# Editing a minibinder against a proline dipeptidase

The target is a proline dipeptidase from Mycoplasmatota, possibly a single domain of it.

Target sequence: MKIYEIKKSKFIGYLLDVESIEDIKNKINKLRTQHKKARHVVYAYQFIDNNNNVRNAYTDDKEPKGVAGIPLMMLLNNKKISNKAIVIIRYFGGVELGKSNLLRAYLHTAKLVLENE

Starting binder: MTIKLDENKTLEPIYDDDDDWVEYKVEDDNGRTLSFQIPRSDATTPEDIVEAAKNQARIHFGLIQ

The two are predicted to dock like this:
Amino acid sequence: MKIYEIKKSKFIGYLLDVESIEDIKNKINKLRTQHKKARHVVYAYQFIDNNNNVRNAYTDDKEPKGVAGIPLMMLLNNKKISNKAIVIIRYFGGVELGKSNLLRAYLHTAKLVLENE
Amino acid sequence: MTIKLDENKTLEPIYDDDDDWVEYKVEDDNGRTLSFQIPRSDATTPEDIVEAAKNQARIHFGLIQ
Repeated sequence: MKIYEIKKSKFIGYLLDVESIEDIKNKINKLRTQHKKARHVVYAYQFIDNNNNVRNAYTDDKEPKGVAGIPLMMLLNNKKISNKAIVIIRYFGGVELGKSNLLRAYLHTAKLVLENE
Repeated sequence: MTIKLDENKTLEPIYDDDDDWVEYKVEDDNGRTLSFQIPRSDATTPEDIVEAAKNQARIHFGLIQ
């Protein structure tokens, strides 16, 4: 778990193992329950299933399109990270960030959770 | 509804009863299948679904800058 704060918004990043679709859905639901007051639960994941097929997904979770899910998915793919999920919880701090700063905040948080990879 | 990504790649829908996701698959150049899910909350119109599916496939194949 890593924490990044900017302009009163708080970003909490997690790097999770992914074993199956059911596994990652349960882990994400658990995080949503632990962070009920969070404005957004953004994620990207990629894993190889038991049939040797690649499975992936991402979401912006009501953030502006393209500021979170796509950059996180690109980060996983560019670093060739598999069987992992990046999940970022955002608490809104009362100050709008704009799309560019929001994208940079999500990427910064994601890079913090990937530092030991 | 199938989606043509380019002359060699077509995204095929996986029709299931999942209320939270739309799922697509596509074969890569090695015959491996990529299956990806688009949250219905992220893509509410058919046009948004098509755009999201194309973007997700393009990311996988390294076609996005």

All structures and binding changes here are computed, not measured, and reflect how a structure prediction model rates each variant's interface.

## Variant 1

Q: What does Pro39Arg do to the starting binder's fourth strand?

A: Predicted affinity rises sharply, making this the current lead. The starting design has no reliable placement on the target. Arg39 now hydrogen-bonds to target Thr59 and forms a salt bridge with target Asp61, despite the like charge of target Arg32 nearby. Proline suits strands poorly, so its removal may matter as much as the new contacts.

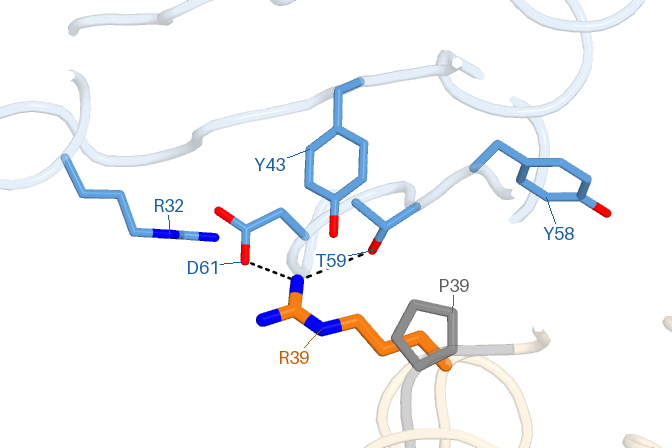
Pro39Arg near target Arg32, Thr59 and Asp61, with the old side chain gray, the new one orange and target residues blue. These views use one predicted model apiece and draw its polar contacts as dashes; the discussion ignores those that don't recur across predictions.

## Variant 2

Q: How does Phe36Trp, on the same strand, fare?

A: The modelled interaction gets much weaker, and the edit is dropped. Phe36 rests against target Asn56, whereas with tryptophan the binder cannot be placed confidently. The larger ring may not fit.

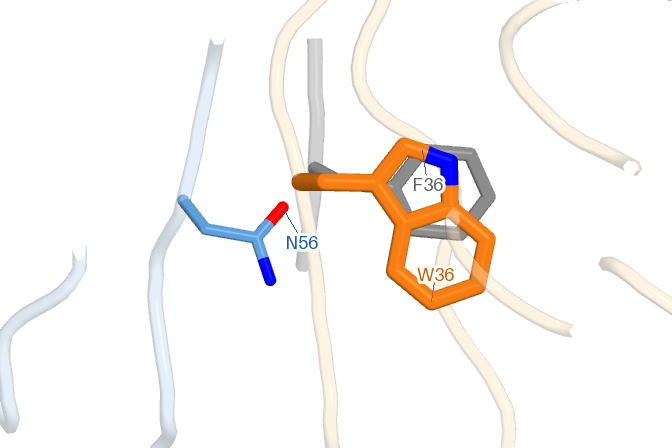
Phe36Trp beside target Asn56.

## Variant 3

Q: What follows from the loop edits Asp42Asn/Gln65Lys?

A: Predicted binding is greatly reduced, so neither is kept. In the current lead, Asp42 hydrogen-bonds to target Thr59 and the backbone of target Asp60, while Gln65 only grazes target Met74. The pair makes the binder more positive and leaves its position uncertain, but this variant cannot separate the two effects.

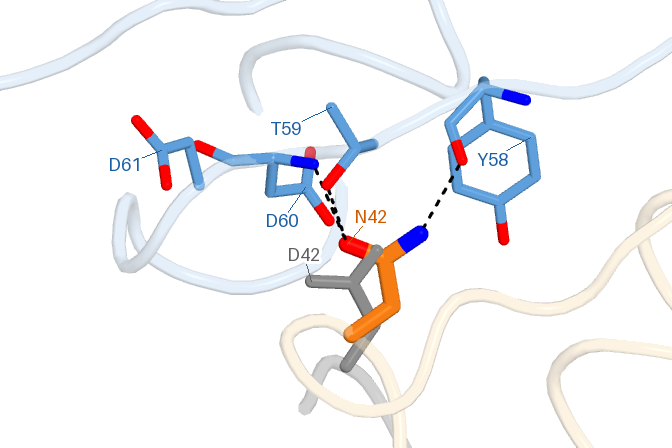
Asp42Asn near target Thr59, Asp60 and Asp61.

## Variant 4

Q: What happens with Ser35Ile in the fourth strand?

A: Predicted binding is improved, and this becomes the current lead. Like serine, isoleucine pairs its backbone with target Val54 and Asn56 and touches target Arg55. It also reaches target Asn53, which binder Thr33 stops touching. A branched, nonpolar side chain favors strand geometry and probably covers this surface better.

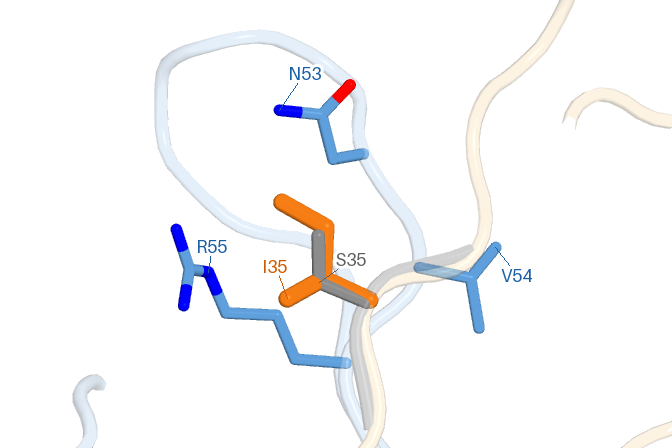
Ser35Ile with target Asn53, Val54 and Arg55.

## Variant 5

Q: And Leu34Glu, one position earlier?

A: Predicted affinity falls, and leucine stays. Both side chains lie against target Val54, but a carboxylate is likely a poorer partner for its nonpolar surface. Farther along, binder Arg39 loses its bonds to target Thr59 and Asp61.

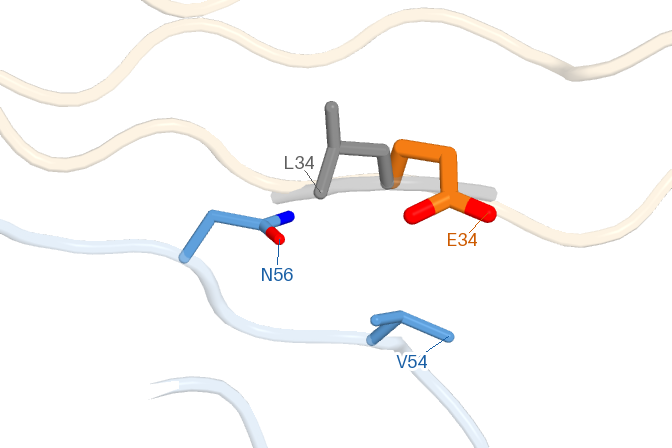
Leu34Glu near target Val54 and Asn56.

## Variant 6

Q: How does the binder's helix respond to Gln56Arg/Ile59His?

A: The pair is predicted to impair binding severely and is discarded. Gln56 normally hydrogen-bonds to target Asn56 and touches Tyr58, while Ile59 nestles against Met73, Met74 and Asn77 of a target helix. No dependable arrangement remains. Histidine may suit the methionines poorly, though either edit could be responsible.

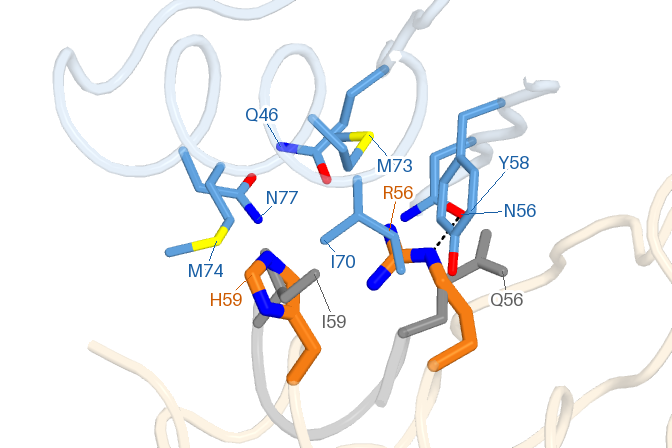
Gln56Arg/Ile59His near target Asn56, Tyr58, Met73, Met74 and Asn77.

## Variant 7

Q: What does Asp42Asn do alone?

A: It is far inferior by the score, so aspartate stays. Asparagine removes the like-charge pairing with target Asp60 and still bonds to that residue's backbone. However, both it and binder Arg39 lose their hydrogen bonds to target Thr59. The negative charge may help hold Arg39 in position.

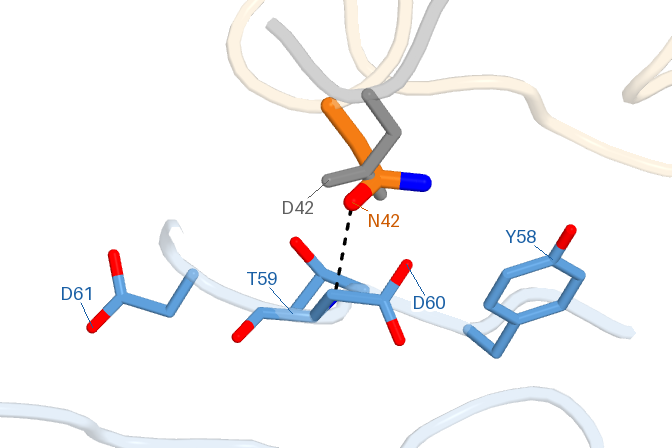
Asp42Asn beside target Thr59 and Asp60.

## Variant 8

Q: What comes of adding a hydroxyl with Phe36Tyr?

A: Predicted affinity drops steeply, and the edit is rejected. The ring still meets target Asn56, although binder His60 loses touch with target Val54. The contacts hardly explain so large a fall. Together with the tryptophan result, it suggests little room beyond phenylalanine.

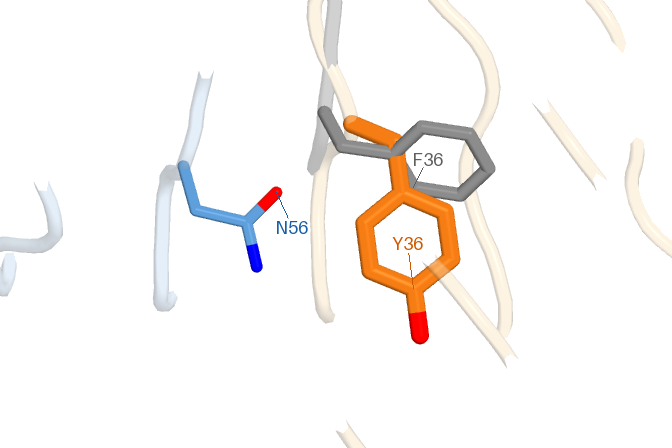
Phe36Tyr beside target Asn56.

## Variant 9

Q: What about Val26Leu in the binder's third strand?

A: The modelled interaction weakens, so valine is retained. Neither residue contacts the target consistently. Yet binder Thr33 loses its backbone bond to target Val54, and binder Phe36 leaves target Asn56. Leucine may shift the neighboring strand indirectly.

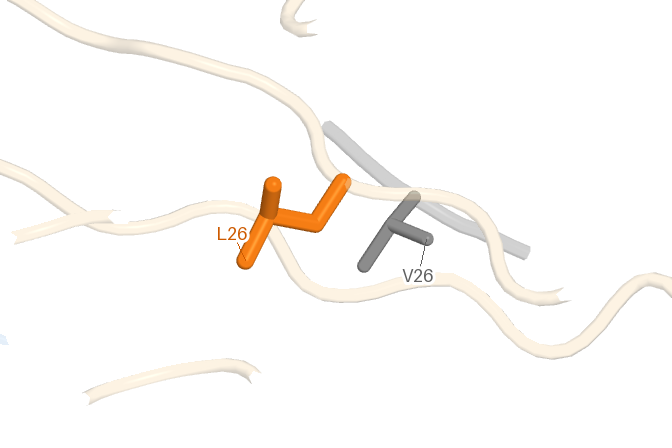
Val26Leu, with no target residue close enough to draw.

## Variant 10

Q: How does Ile35Pro/Gln56Arg turn out?

A: Predicted binding is much reduced, and both edits are dropped. The model finds no convincing placement. Proline lacks the backbone NH used in strand pairing, so it plausibly disrupts Ile35's bonding with target Val54 and Asn56. Gln56Arg could also contribute by disturbing the contacts with target Asn56 and Tyr58.

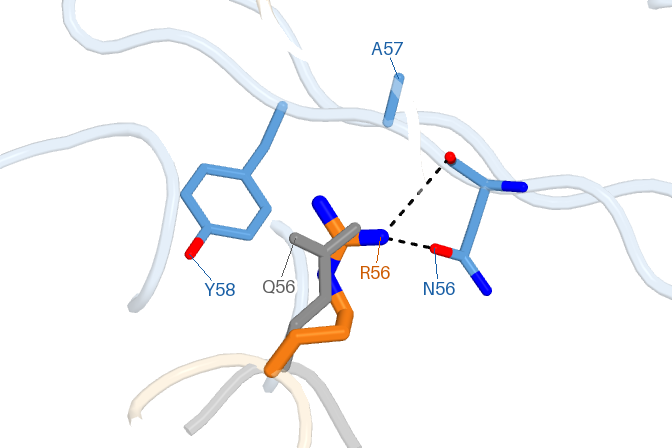
Gln56Arg near target Asn56, Ala57 and Tyr58.

## Variant 11

Q: What is the effect of Asp42Gln in the loop?

A: The modelled interaction becomes far weaker, and the current lead stands. Glutamine hydrogen-bonds to both Thr59 and Asp60 of the target, which looks favorable locally. As with asparagine, though, binder Arg39 loses its bond to target Thr59, and binder Trp21 leaves target Tyr43. Both neutral amides point to a role for aspartate's charge.

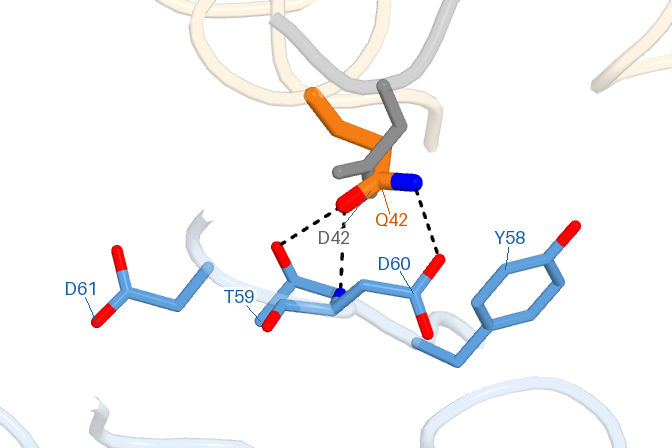
Asp42Gln beside target Thr59 and Asp60.

## Variant 12

Q: Where does Arg39Tyr leave the design?

A: Predicted binding is essentially unchanged, and arginine stays. Tyrosine gives up the salt bridge to target Asp61 and the hydrogen bond to Thr59, but avoids the like charge of target Arg32. It instead hydrogen-bonds to target Tyr43 and lies across Ala57, Tyr58 and Thr59. Aromatic contact apparently can substitute for charge pairing here.

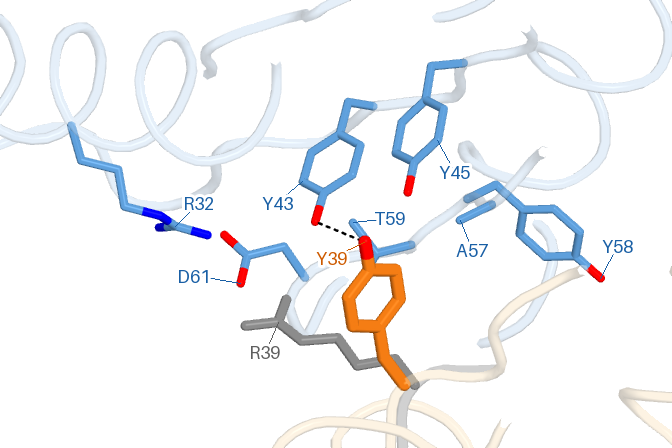
Arg39Tyr among target Arg32, Tyr43, Ala57, Tyr58, Thr59 and Asp61.

## Variant 13

Q: What do the strand edits Ile35Val/Gln37Ile produce?

A: Predicted affinity falls a long way, and neither is carried forward. Backbone pairing survives, and Ile37 gains contact with target Ala57. The shorter Val35 no longer reaches target Asn53, while binder Arg39 and Asp42 lose hydrogen bonds to target Thr59 and Asp60, respectively. Neither edit can be blamed individually.

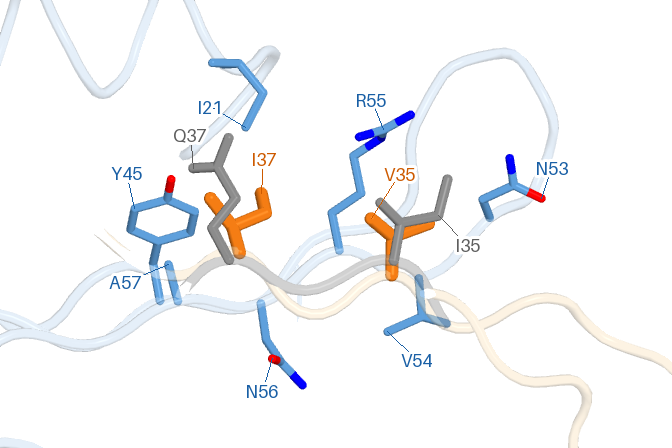
Ile35Val/Gln37Ile along target Asn53, Val54, Arg55, Asn56 and Ala57.

## Variant 14

Q: How does Gln37Met compare?

A: It is about level by the score, so glutamine remains. Methionine preserves the backbone bond to target Asn56 and adds contacts with target Ile21, Arg55 and Ala57, while binder His60 loses target Val54. Extra nonpolar contact brings no clear predicted gain.

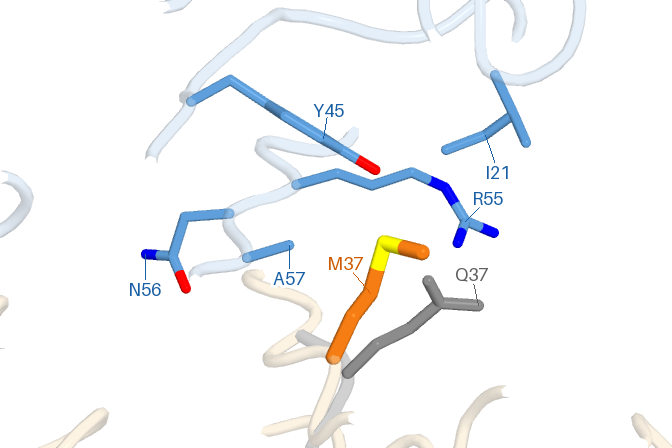
Gln37Met near target Ile21, Arg55, Asn56 and Ala57.

## Variant 15

Q: What happens when a negative charge moves from loop to helix, in Asp42Gln/Gln56Glu?

A: Predicted binding suffers badly, and the pair is set aside. The binder's position becomes uncertain, including the hydrogen bonds these residues made to target Thr59 and Asn56. Asp42Gln already causes a large drop alone, so little can be inferred about Glu56.

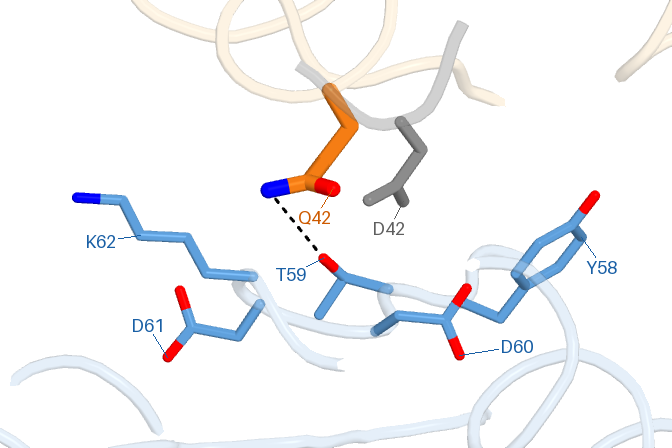
Asp42Gln near target Thr59, Asp60, Asp61 and Lys62.

## Variant 16

Q: What results from two adjacent aromatics, Leu34Phe/Ile35Tyr?

A: The variant is far inferior by the score and is not kept. The original residues fit against target Asn53, Val54 and Arg55, but with the rings no trustworthy complex emerges. One or both may crowd the paired strands.

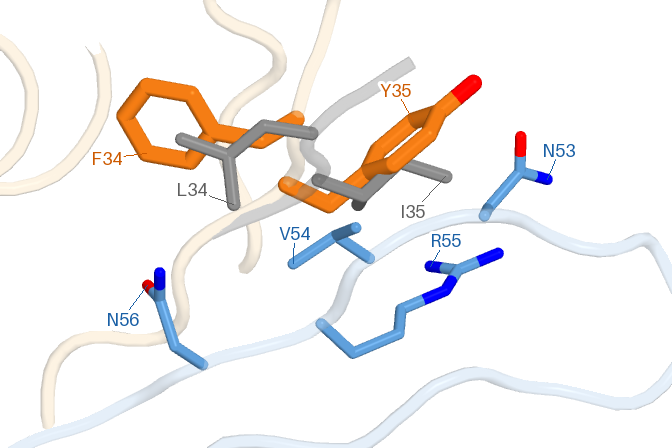
Leu34Phe/Ile35Tyr along target Asn53 to Asn56.

## Variant 17

Q: How does Leu34Val/His60Arg, spanning strand and helix, perform?

A: The modelled interaction gets stronger, and this is now the current lead. Val34 keeps leucine's contact with target Val54. Arg60 trades histidine's contact with that valine for a hydrogen bond to target Gln46. Binder Gln37 gains a hydrogen bond to target Tyr45, while binder Gln56 loses one to target Asn56. Valine's strand preference, arginine's reach or both may account for the gain.

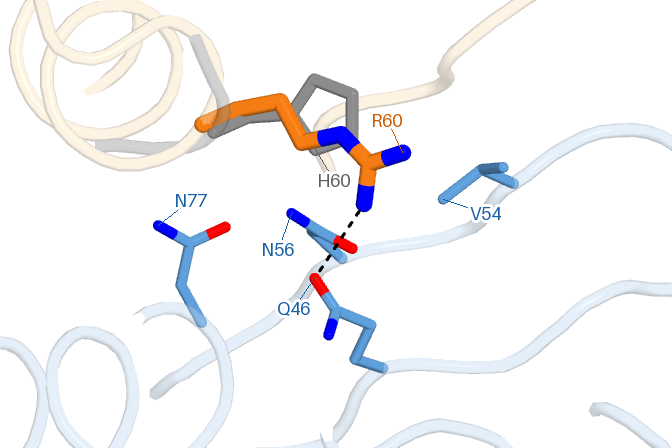
His60Arg near target Gln46, Val54, Asn56 and Asn77.

## Variant 18

Q: What does Trp21Leu do in the third strand?

A: Predicted affinity plunges, so tryptophan stays. Its broad ring lies against target Tyr43 and Ala57, whereas leucine only brushes target Ile21, Lys25, Tyr43 and Tyr45. The smaller side chain probably cannot cover this patch.

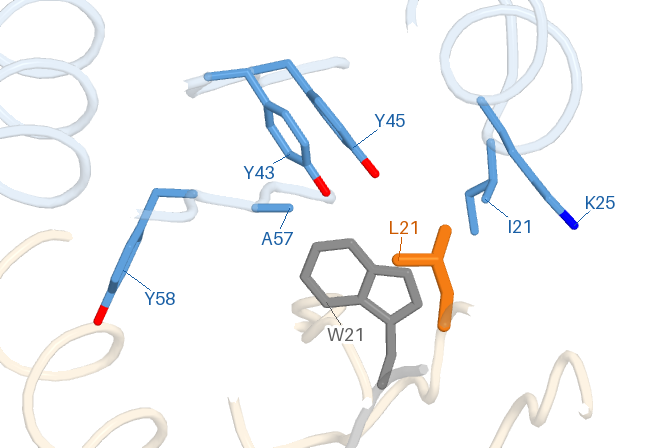
Trp21Leu near target Ile21, Lys25, Tyr43, Tyr45 and Ala57.

## Variant 19

Q: And Val22Ala, next door?

A: It is predicted to impair binding greatly and is dropped. Neither side chain has a lasting target contact, but binder Trp21 shifts from target Tyr43 and Ala57 toward target Ile21 and Lys25. Val22 may brace the strand that presents this ring.

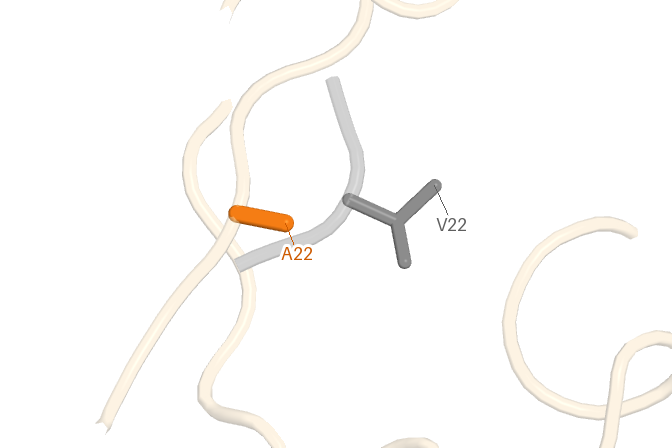
Val22Ala, with no target residue near enough to show.

## The resulting design

The best design overall is variant 17, carrying Leu34Val/Ser35Ile/Pro39Arg/His60Arg. It is far superior to the start by the score, and its interface is predicted with confidence.

Final binder: MTIKLDENKTLEPIYDDDDDWVEYKVEDDNGRTVIFQIRRSDATTPEDIVEAAKNQARIRFGLIQ

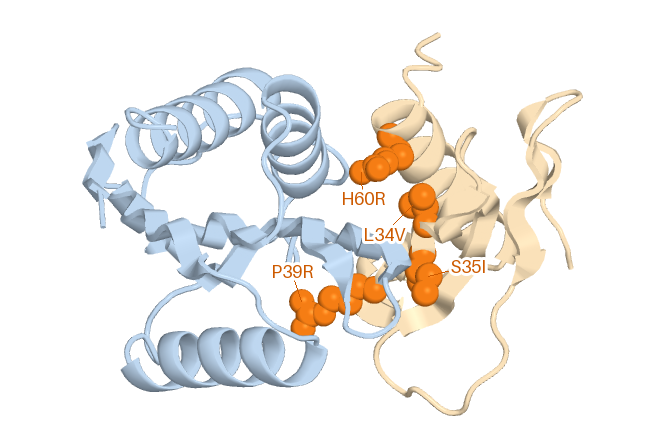
The final complex, with the target pale blue, the binder pale orange and side chains that differ from the start as orange spheres.

## What this target wants

The predictions favor a binder strand that pairs with target Val54 and Asn56 through the backbones of residues 33, 35 and 37. Along it, they favor valine or leucine at 34, isoleucine at 35, phenylalanine at 36, and glutamine or methionine at 37. Toward target Thr59, they favor arginine or tyrosine at 39, with aspartate at 42.

On either side, the preferred model places binder Trp21 against target Tyr43 and Ala57, and binder Ile59 against target Met73 and Met74. Binder Arg60 reaches target Gln46, though its benefit is only seen together with Val34. Binder Glu23 and Asp48 form salt bridges with target Arg55 and Lys65, respectively, but neither is tested.

The predictions disfavor proline in the pairing strand, glutamate at 34, larger rings at 36, neutral amides at 42 and leucine at 21. They also favor keeping binder Val22 and Val26, which seem to support the interface without steadily touching the target.